How can a small helical protein grip a surface of loops and strands where positively charged lysines and arginines lie among prolines and other small residues? That is the problem posed by this site on the bacterial UPF0235 protein X474_01765.

Target sequence: MLELKPSADGVSFAVKVTPRASKDSLNGVVEGVLKIRLNAPPVDGAANKALVRFLAKTLNTSKSRVKIISGEKSRQKRIKVSGITPEEVKKGLGV

Starting minibinder, 64 residues: SVMTSREFWAMVDRWEADEQRDFARRNAGSEDEEELKAELGVMLNAIIVPMWREWEAEKRRAAQ

The two are predicted to dock like this:
Amino acid sequence: MLELKPSADGVSFAVKVTPRASKDSLNGVVEGVLKIRLNAPPVDGAANKALVRFLAKTLNTSKSRVKIISGEKSRQKRIKVSGITPEEVKKGLGV
Amino acid sequence: SVMTSREFWAMVDRWEADEQRDFARRNAGSEDEEELKAELGVMLNAIIVPMWREWEAEKRRAAQ
Repeated sequence: MLELKPSADGVSFAVKVTPRASKDSLNGVVEGVLKIRLNAPPVDGAANKALVRFLAKTLNTSKSRVKIISGEKSRQKRIKVSGITPEEVKKGLGV
Repeated sequence: SVMTSREFWAMVDRWEADEQRDFARRNAGSEDEEELKAELGVMLNAIIVPMWREWEAEKRRAAQ
């Protein structure tokens, strides 16, 4: 089950990124962490940009509301999405 | 022969999990455990990038 941390202005959760060549996709949840595959190389800027774009599209929100709040240089990152409820996150991610 | 992308990332995931498990064992109960885990993640990723670059170069050579 994905662990969601609500706050006054949004929701945060952990993701683990695996770079791939084919396409961006959700790859389930393991021990409270959302696994994501990205069509981007594993260099900091490209993968992070792809992650933000993918989550914004998947949650039907703007890129400006999606931020990496920790783990910019790690495969496991913490994401915060502003202006969204935990229920909306669960529905958008299919969790 | 050259590993597929799936095989490469499966190998990396196993290696990373082993490193994280060994680290957790050495640092169980440390006051700084959460901070040290974050630092480990950064260090492991810094090792993974050149591993990925070498695998990509090997793929390129094999395709010639």

All structures and outcomes here come from computation, not from experiment. Each mutant is made from the running best, initially the starting design, and compared with it.

## Mutant 1

Binder Val12, in helix 1, grazes target Arg75. What does V12Q do?

Result: The mutant ranks worse and has no reliable pose. So light a contact does not explain the loss.

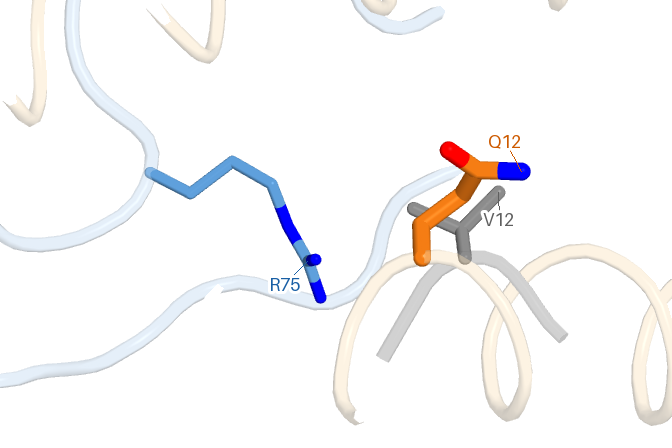
V12Q beside target Arg75, with the old side chain in gray, the new one in orange and the target in blue. Dashes in these pictures mark polar contacts in a single prediction; only those that persist from model to model count as bonds in the text.

## Mutant 2

Binder Trp9 lies against target Thr18, Pro19, Pro42 and Arg75 and hydrogen-bonds to the Pro19 backbone. Binder Val42, in helix 2, rests on target Lys73. How do W9F and V42T fare?

Result: This is a poorer predicted binder, of uncertain placement. Phenylalanine lacks tryptophan's hydrogen-bonding ring NH and threonine is more polar than valine, so either swap could be responsible.

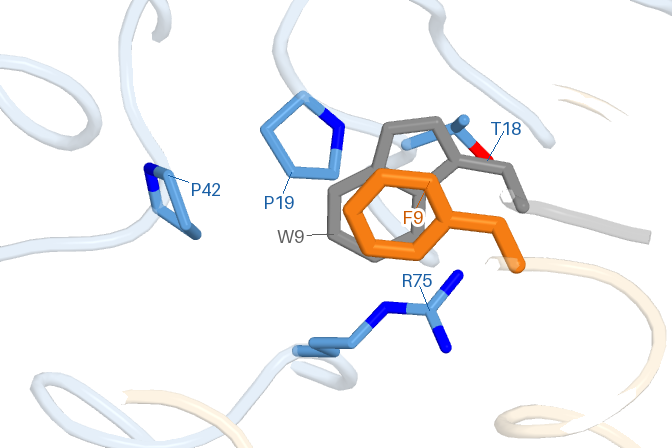
W9F among target Thr18, Pro19, Pro42 and Arg75.

## Mutant 3

Binder Asp13, one turn beyond Trp9, forms a salt bridge with target Arg75. What if D13V accompanies W9L and V42F?

Result: The mutant ranks far lower, and no clear pose emerges. Losing both the aromatic ring and the charge pair is a plausible cause, though the bulk added by V42F may contribute.

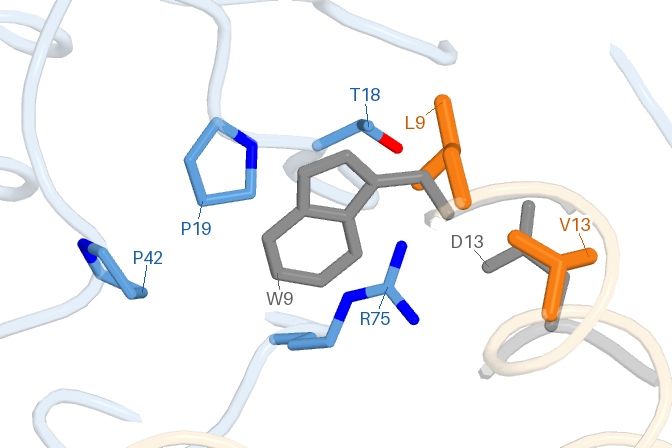
W9L and D13V laid onto the earlier pose, with target Thr18, Pro19, Pro42 and Arg75.

## Mutant 4

Further along helix 1, binder Glu16 forms salt bridges with target Lys16 and Arg75. What follows from D13N with E16K?

Result: The pair is predicted to destabilize the complex, leaving its geometry unsettled. Neutralizing one acid and reversing the other's charge probably turns attraction into repulsion.

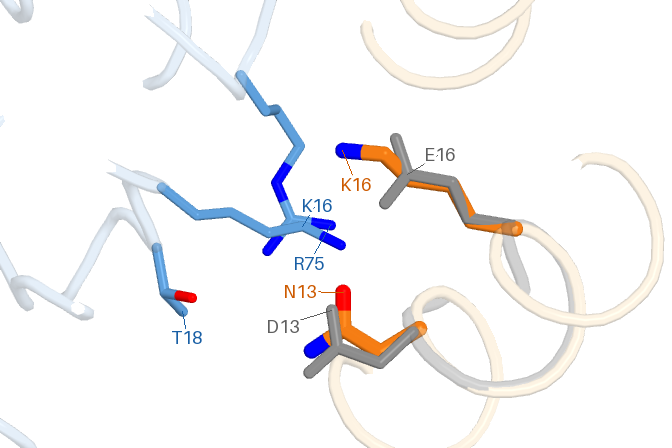
E16K and D13N laid onto the earlier pose, with target Lys16, Thr18 and Arg75.

## Mutant 5

Binder Gly41, in helix 2, brushes target Lys73 and Ser74, while binder Trp15 and Ala38 make no lasting target contact. How do W15F, A38R and G41D perform?

Result: The mutant ranks far worse, without a dependable pose. Aspartate may crowd the target loop, or the other swaps may disturb the binder's fold or charge balance.

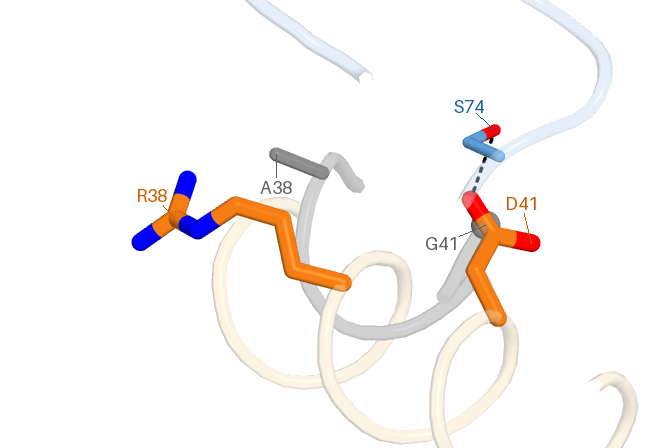
G41D and A38R with target Ser74.

## Mutant 6

What does G41D do alone, beside that same target loop?

Result: It ranks worse, also with no trustworthy pose. Glycine, having no side chain, may let helix 2 approach the loop closely. The loss is smaller than in mutant 5, suggesting that W15F, A38R or both add harm there.

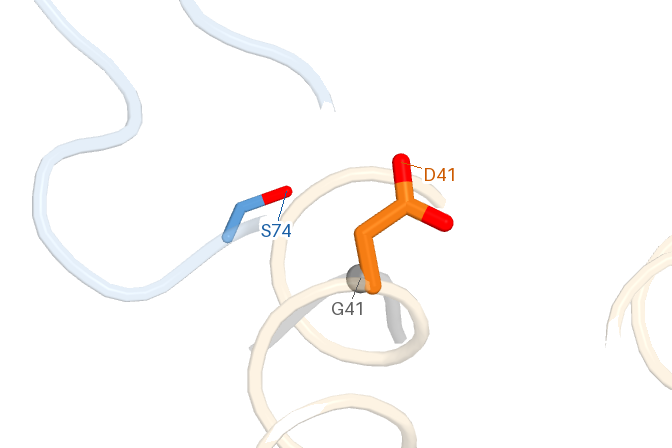
G41D beside target Ser74.

## Mutant 7

Binder Glu31, in a loop, and binder Lys37, in helix 2, have no regular partners on the target. What do E31R and K37R change?

Result: The mutant ranks about the same and is not kept. Neither arginine engages the target, which probably explains why even a charge reversal is tolerated.

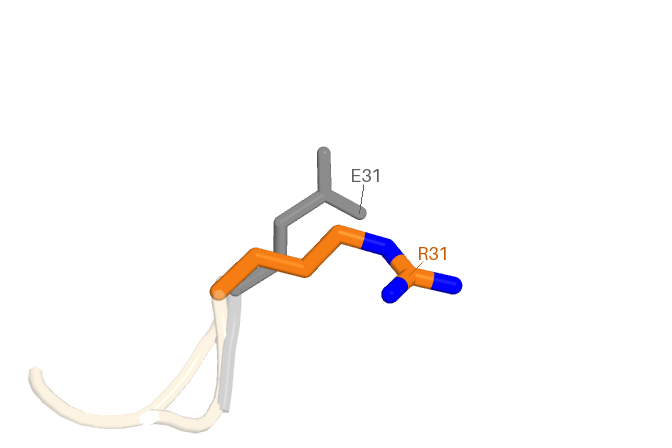
E31R, with no target residue near enough to draw.

## Mutant 8

W9N, E16Q and G41Q put amides at binder positions facing target Pro19, Arg75 and Ser74, respectively. How does the complex respond?

Result: The swaps are predicted to destabilize it greatly, and the pose is unresolved. Lost ring packing, lost charge and crowding at the former glycine could all contribute.

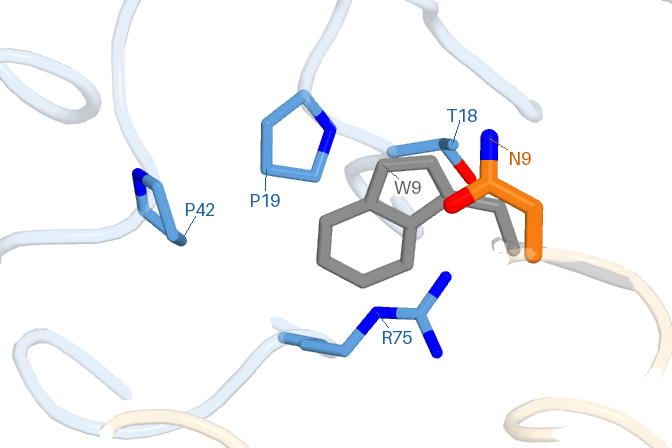
W9N laid onto the earlier pose, with target Thr18, Pro19, Pro42 and Arg75.

## Mutant 9

W9F keeps an aromatic ring at the position facing the target's prolines, and E16D keeps an acid at the one facing target Lys16 and Arg75. Where does the pair rank?

Result: It ranks far lower, with no convincing pose. Both replacements are smaller, so reach and shape may matter as well as chemical class, although neither swap is isolated.

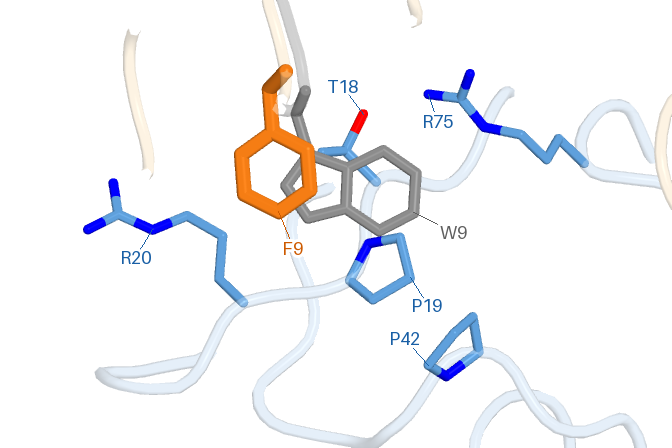
W9F laid onto the earlier pose, with target Thr18, Pro19, Arg20, Pro42 and Arg75.

## Mutant 10

In helix 2, binder Asn45 touches target Lys73 and Ser74 and hydrogen-bonds to the Lys73 backbone. Binder Trp52 covers target Pro41 and Pro42. What about N45Q with W52M?

Result: The mutant is a poorer predicted binder and cannot be placed reliably. The longer glutamine may misalign the hydrogen bond, but its effect cannot be separated from the methionine's.

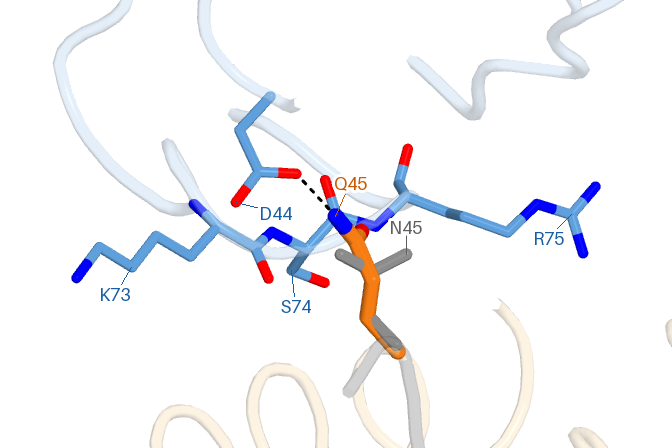
N45Q with target Asp44, Lys73, Ser74 and Arg75.

## Mutant 11

Binder Gln20, in helix 1, has no consistent contact with the target. What does Q20Y do?

Result: It ranks better and becomes the running best. Tyr20 just reaches target Gln76, in a strand. The ring may extend the edge of the interface, though this faint contact is at most a partial explanation.

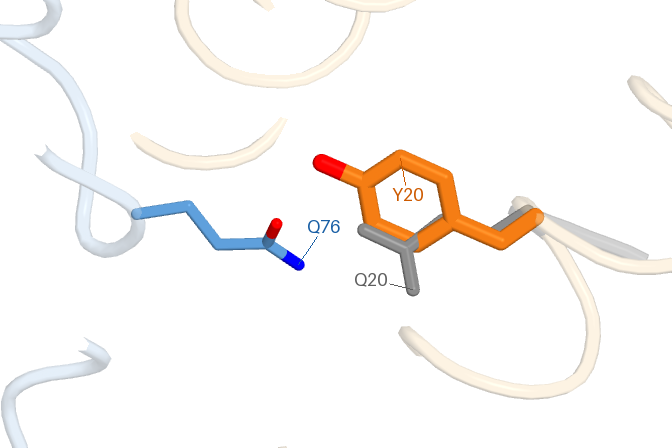
Q20Y beside target Gln76.

## Mutant 12

Binder Glu16 still pairs with target Lys16 and Arg75, also lying against the latter, and binder Gly41 skims target Lys73 and Ser74. How do E16K and G41A fare?

Result: The mutant ranks lower. It adopts a different pose, with the new lysine near the like charge of target Arg20 and the alanine making no sustained contact. Loss of the salt bridges likely encourages the shift, though G41A may share the blame.

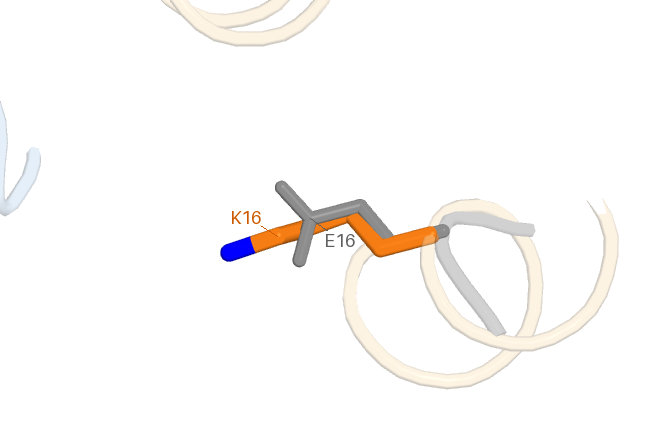
E16K with the old binder laid onto the new pose and no target residue near enough to draw.

## Mutant 13

What happens when E16L alone puts a hydrophobic side chain opposite target Lys16 and Arg75?

Result: This is a far poorer predicted binder, lacking a settled pose. Leucine offers similar bulk but cannot form salt bridges, which points to the carboxylate as the important feature.

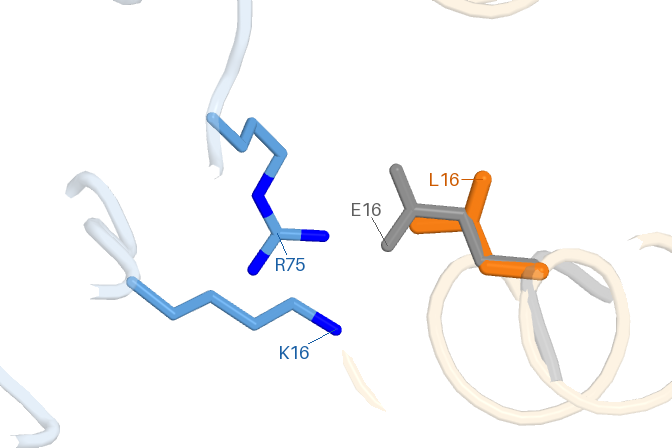
E16L laid onto the earlier pose, with target Lys16 and Arg75.

## Mutant 14

D13T replaces the binder's other partner for target Arg75 with a small polar residue. What is the effect?

Result: The swap is predicted to destabilize the complex severely, and no firm pose remains. A hydroxyl apparently cannot substitute for the charge, and threonine's branching may also strain the helix.

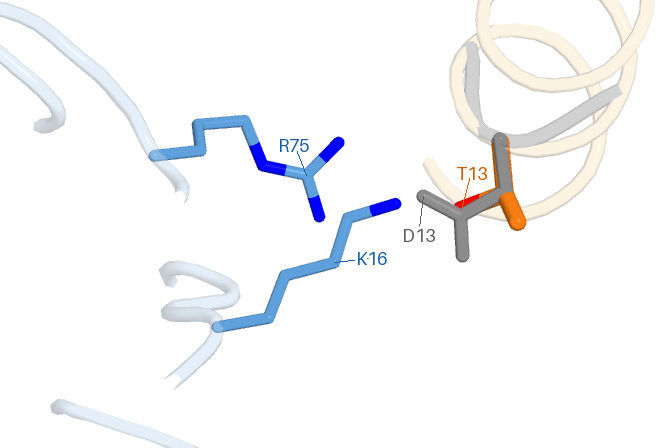
D13T laid onto the earlier pose, with target Lys16 and Arg75.

## Mutant 15

Binder Asp13 pairs with target Arg75, and binder Tyr20 lightly meets target Gln76. How do D13Y and Y20I compare?

Result: The mutant ranks far worse, its placement doubtful. Losing the acid could be enough, judging from D13T, so the effect of Y20I is unknown.

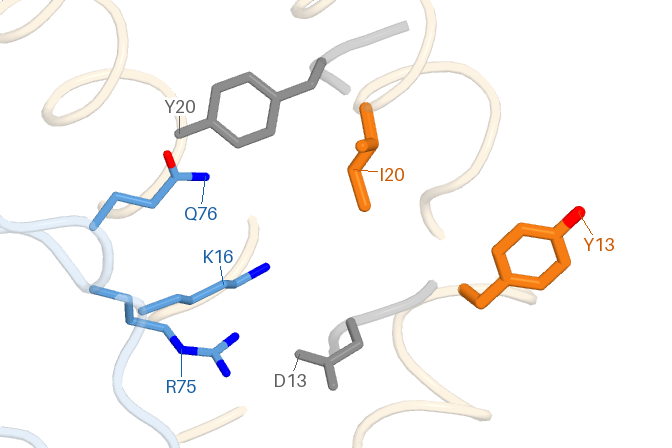
D13Y and Y20I laid onto the earlier pose, with target Lys16, Arg75 and Gln76.

## Mutant 16

Binder Gly41 makes only glancing contact with target Lys73 and Ser74. What does an aromatic ring, G41Y, do here?

Result: It ranks far lower and yields no credible pose. Tyrosine costs more than the smaller aspartate does in mutant 6, consistent with a lack of room between helix and loop.

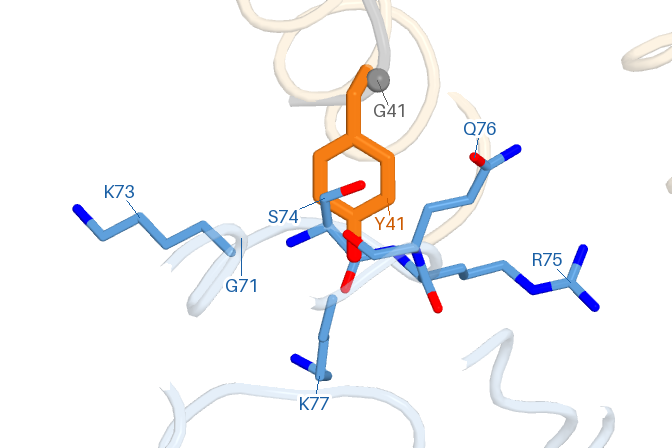
G41Y laid onto the earlier pose, with target Gly71, Lys73, Ser74, Arg75, Gln76 and Lys77.

## Mutant 17

Binder Ser5, early in helix 1, grazes target Pro19 and Arg20, while binder Trp52 rests on target Pro41 and Pro42. What comes of S5Y with W52V?

Result: The mutant is a far better predicted binder and becomes the running best. Tyr5 hydrogen-bonds to the target Pro19 backbone and lies against target Arg20, Ala21 and Arg37. Val52 retains the contact with target Pro42, and binder Glu56 now meets target Arg20. Tyrosine's broad ring and hydroxyl seem well suited to this loop, but the smaller valine may also help the binder settle, so neither earns sole credit.

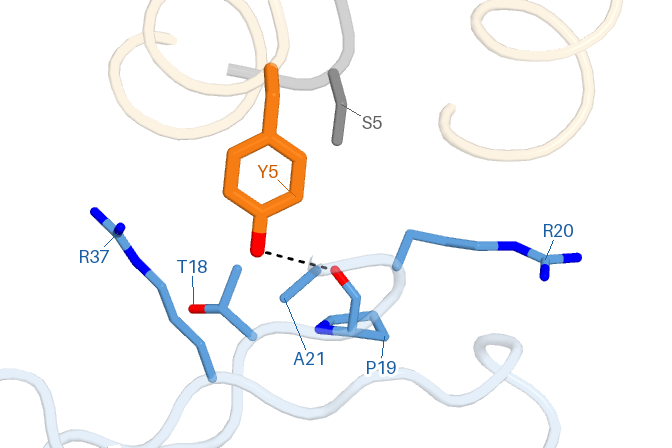
S5Y among target Thr18, Pro19, Arg20, Ala21 and Arg37.

## Mutant 18

Along the binder's helix 2, Ala38 has no persistent partner, Val42 leans on target Lys73, and Arg53 brushes target Val43. What do A38N, V42S and R53Y do?

Result: The mutant ranks higher, and all three swaps are kept. Tyr53 sits against target Pro42, Asn38 skims target Ser70 and Gly71, and Ser42 lightly touches target Lys73 and Ser74. Binder Tyr5 also gains target Thr18. Ring-on-proline packing and one less positive charge may help, but the individual contributions are unknown.

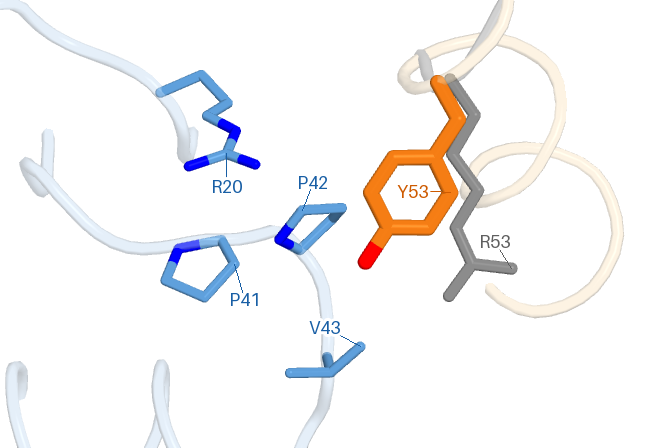
R53Y with target Arg20, Pro41, Pro42 and Val43.

## What this target wants

Mutant 18 is the best design overall and ranks far better than the start. It carries S5Y, Q20Y, A38N, V42S, W52V and R53Y.

Final sequence: SVMTYREFWAMVDRWEADEYRDFARRNAGSEDEEELKNELGSMLNAIIVPMVYEWEAEKRRAAQ

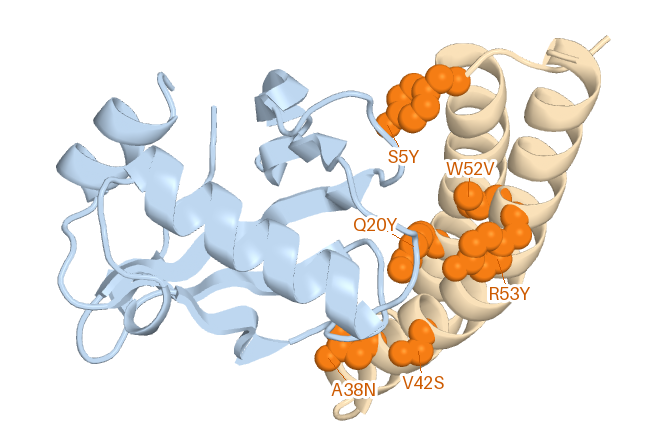
The whole final complex, with the target in pale blue, the binder in pale orange and side chains that differ from the start as orange spheres.

The predictions favor a helix 1 that combines acids with aromatic rings. Binder Asp13 and Glu16 both form salt bridges with target Lys16 and Arg75 in the final model. Binder Trp9 lies against target Thr18, Pro19 and Arg75, while binder Tyr5 spreads over the loop around target Arg20 and hydrogen-bonds to its backbone. Binder Tyr20 adds a contact with target Gln76.

On helix 2, they favor glycine at position 41 and a polar Asn45, which hydrogen-bonds to target Asp44 and the Lys73 backbone. Binder Val49, Val52 and Tyr53 gather nonpolar surface around target Pro42, and binder Glu56 forms a salt bridge with target Arg20. Apart from the glycine, these helix 2 preferences rest on modelled contacts and combined swaps.

The predictions argue against removing either acid at binder positions 13 and 16 or adding bulk at position 41. Every mutant that shrinks Trp9 also ranks lower, although each carries other swaps. Positive charge facing this basic surface deserves caution too: binder Arg6 remains close to target Arg37, a possible repulsion that no mutant tests.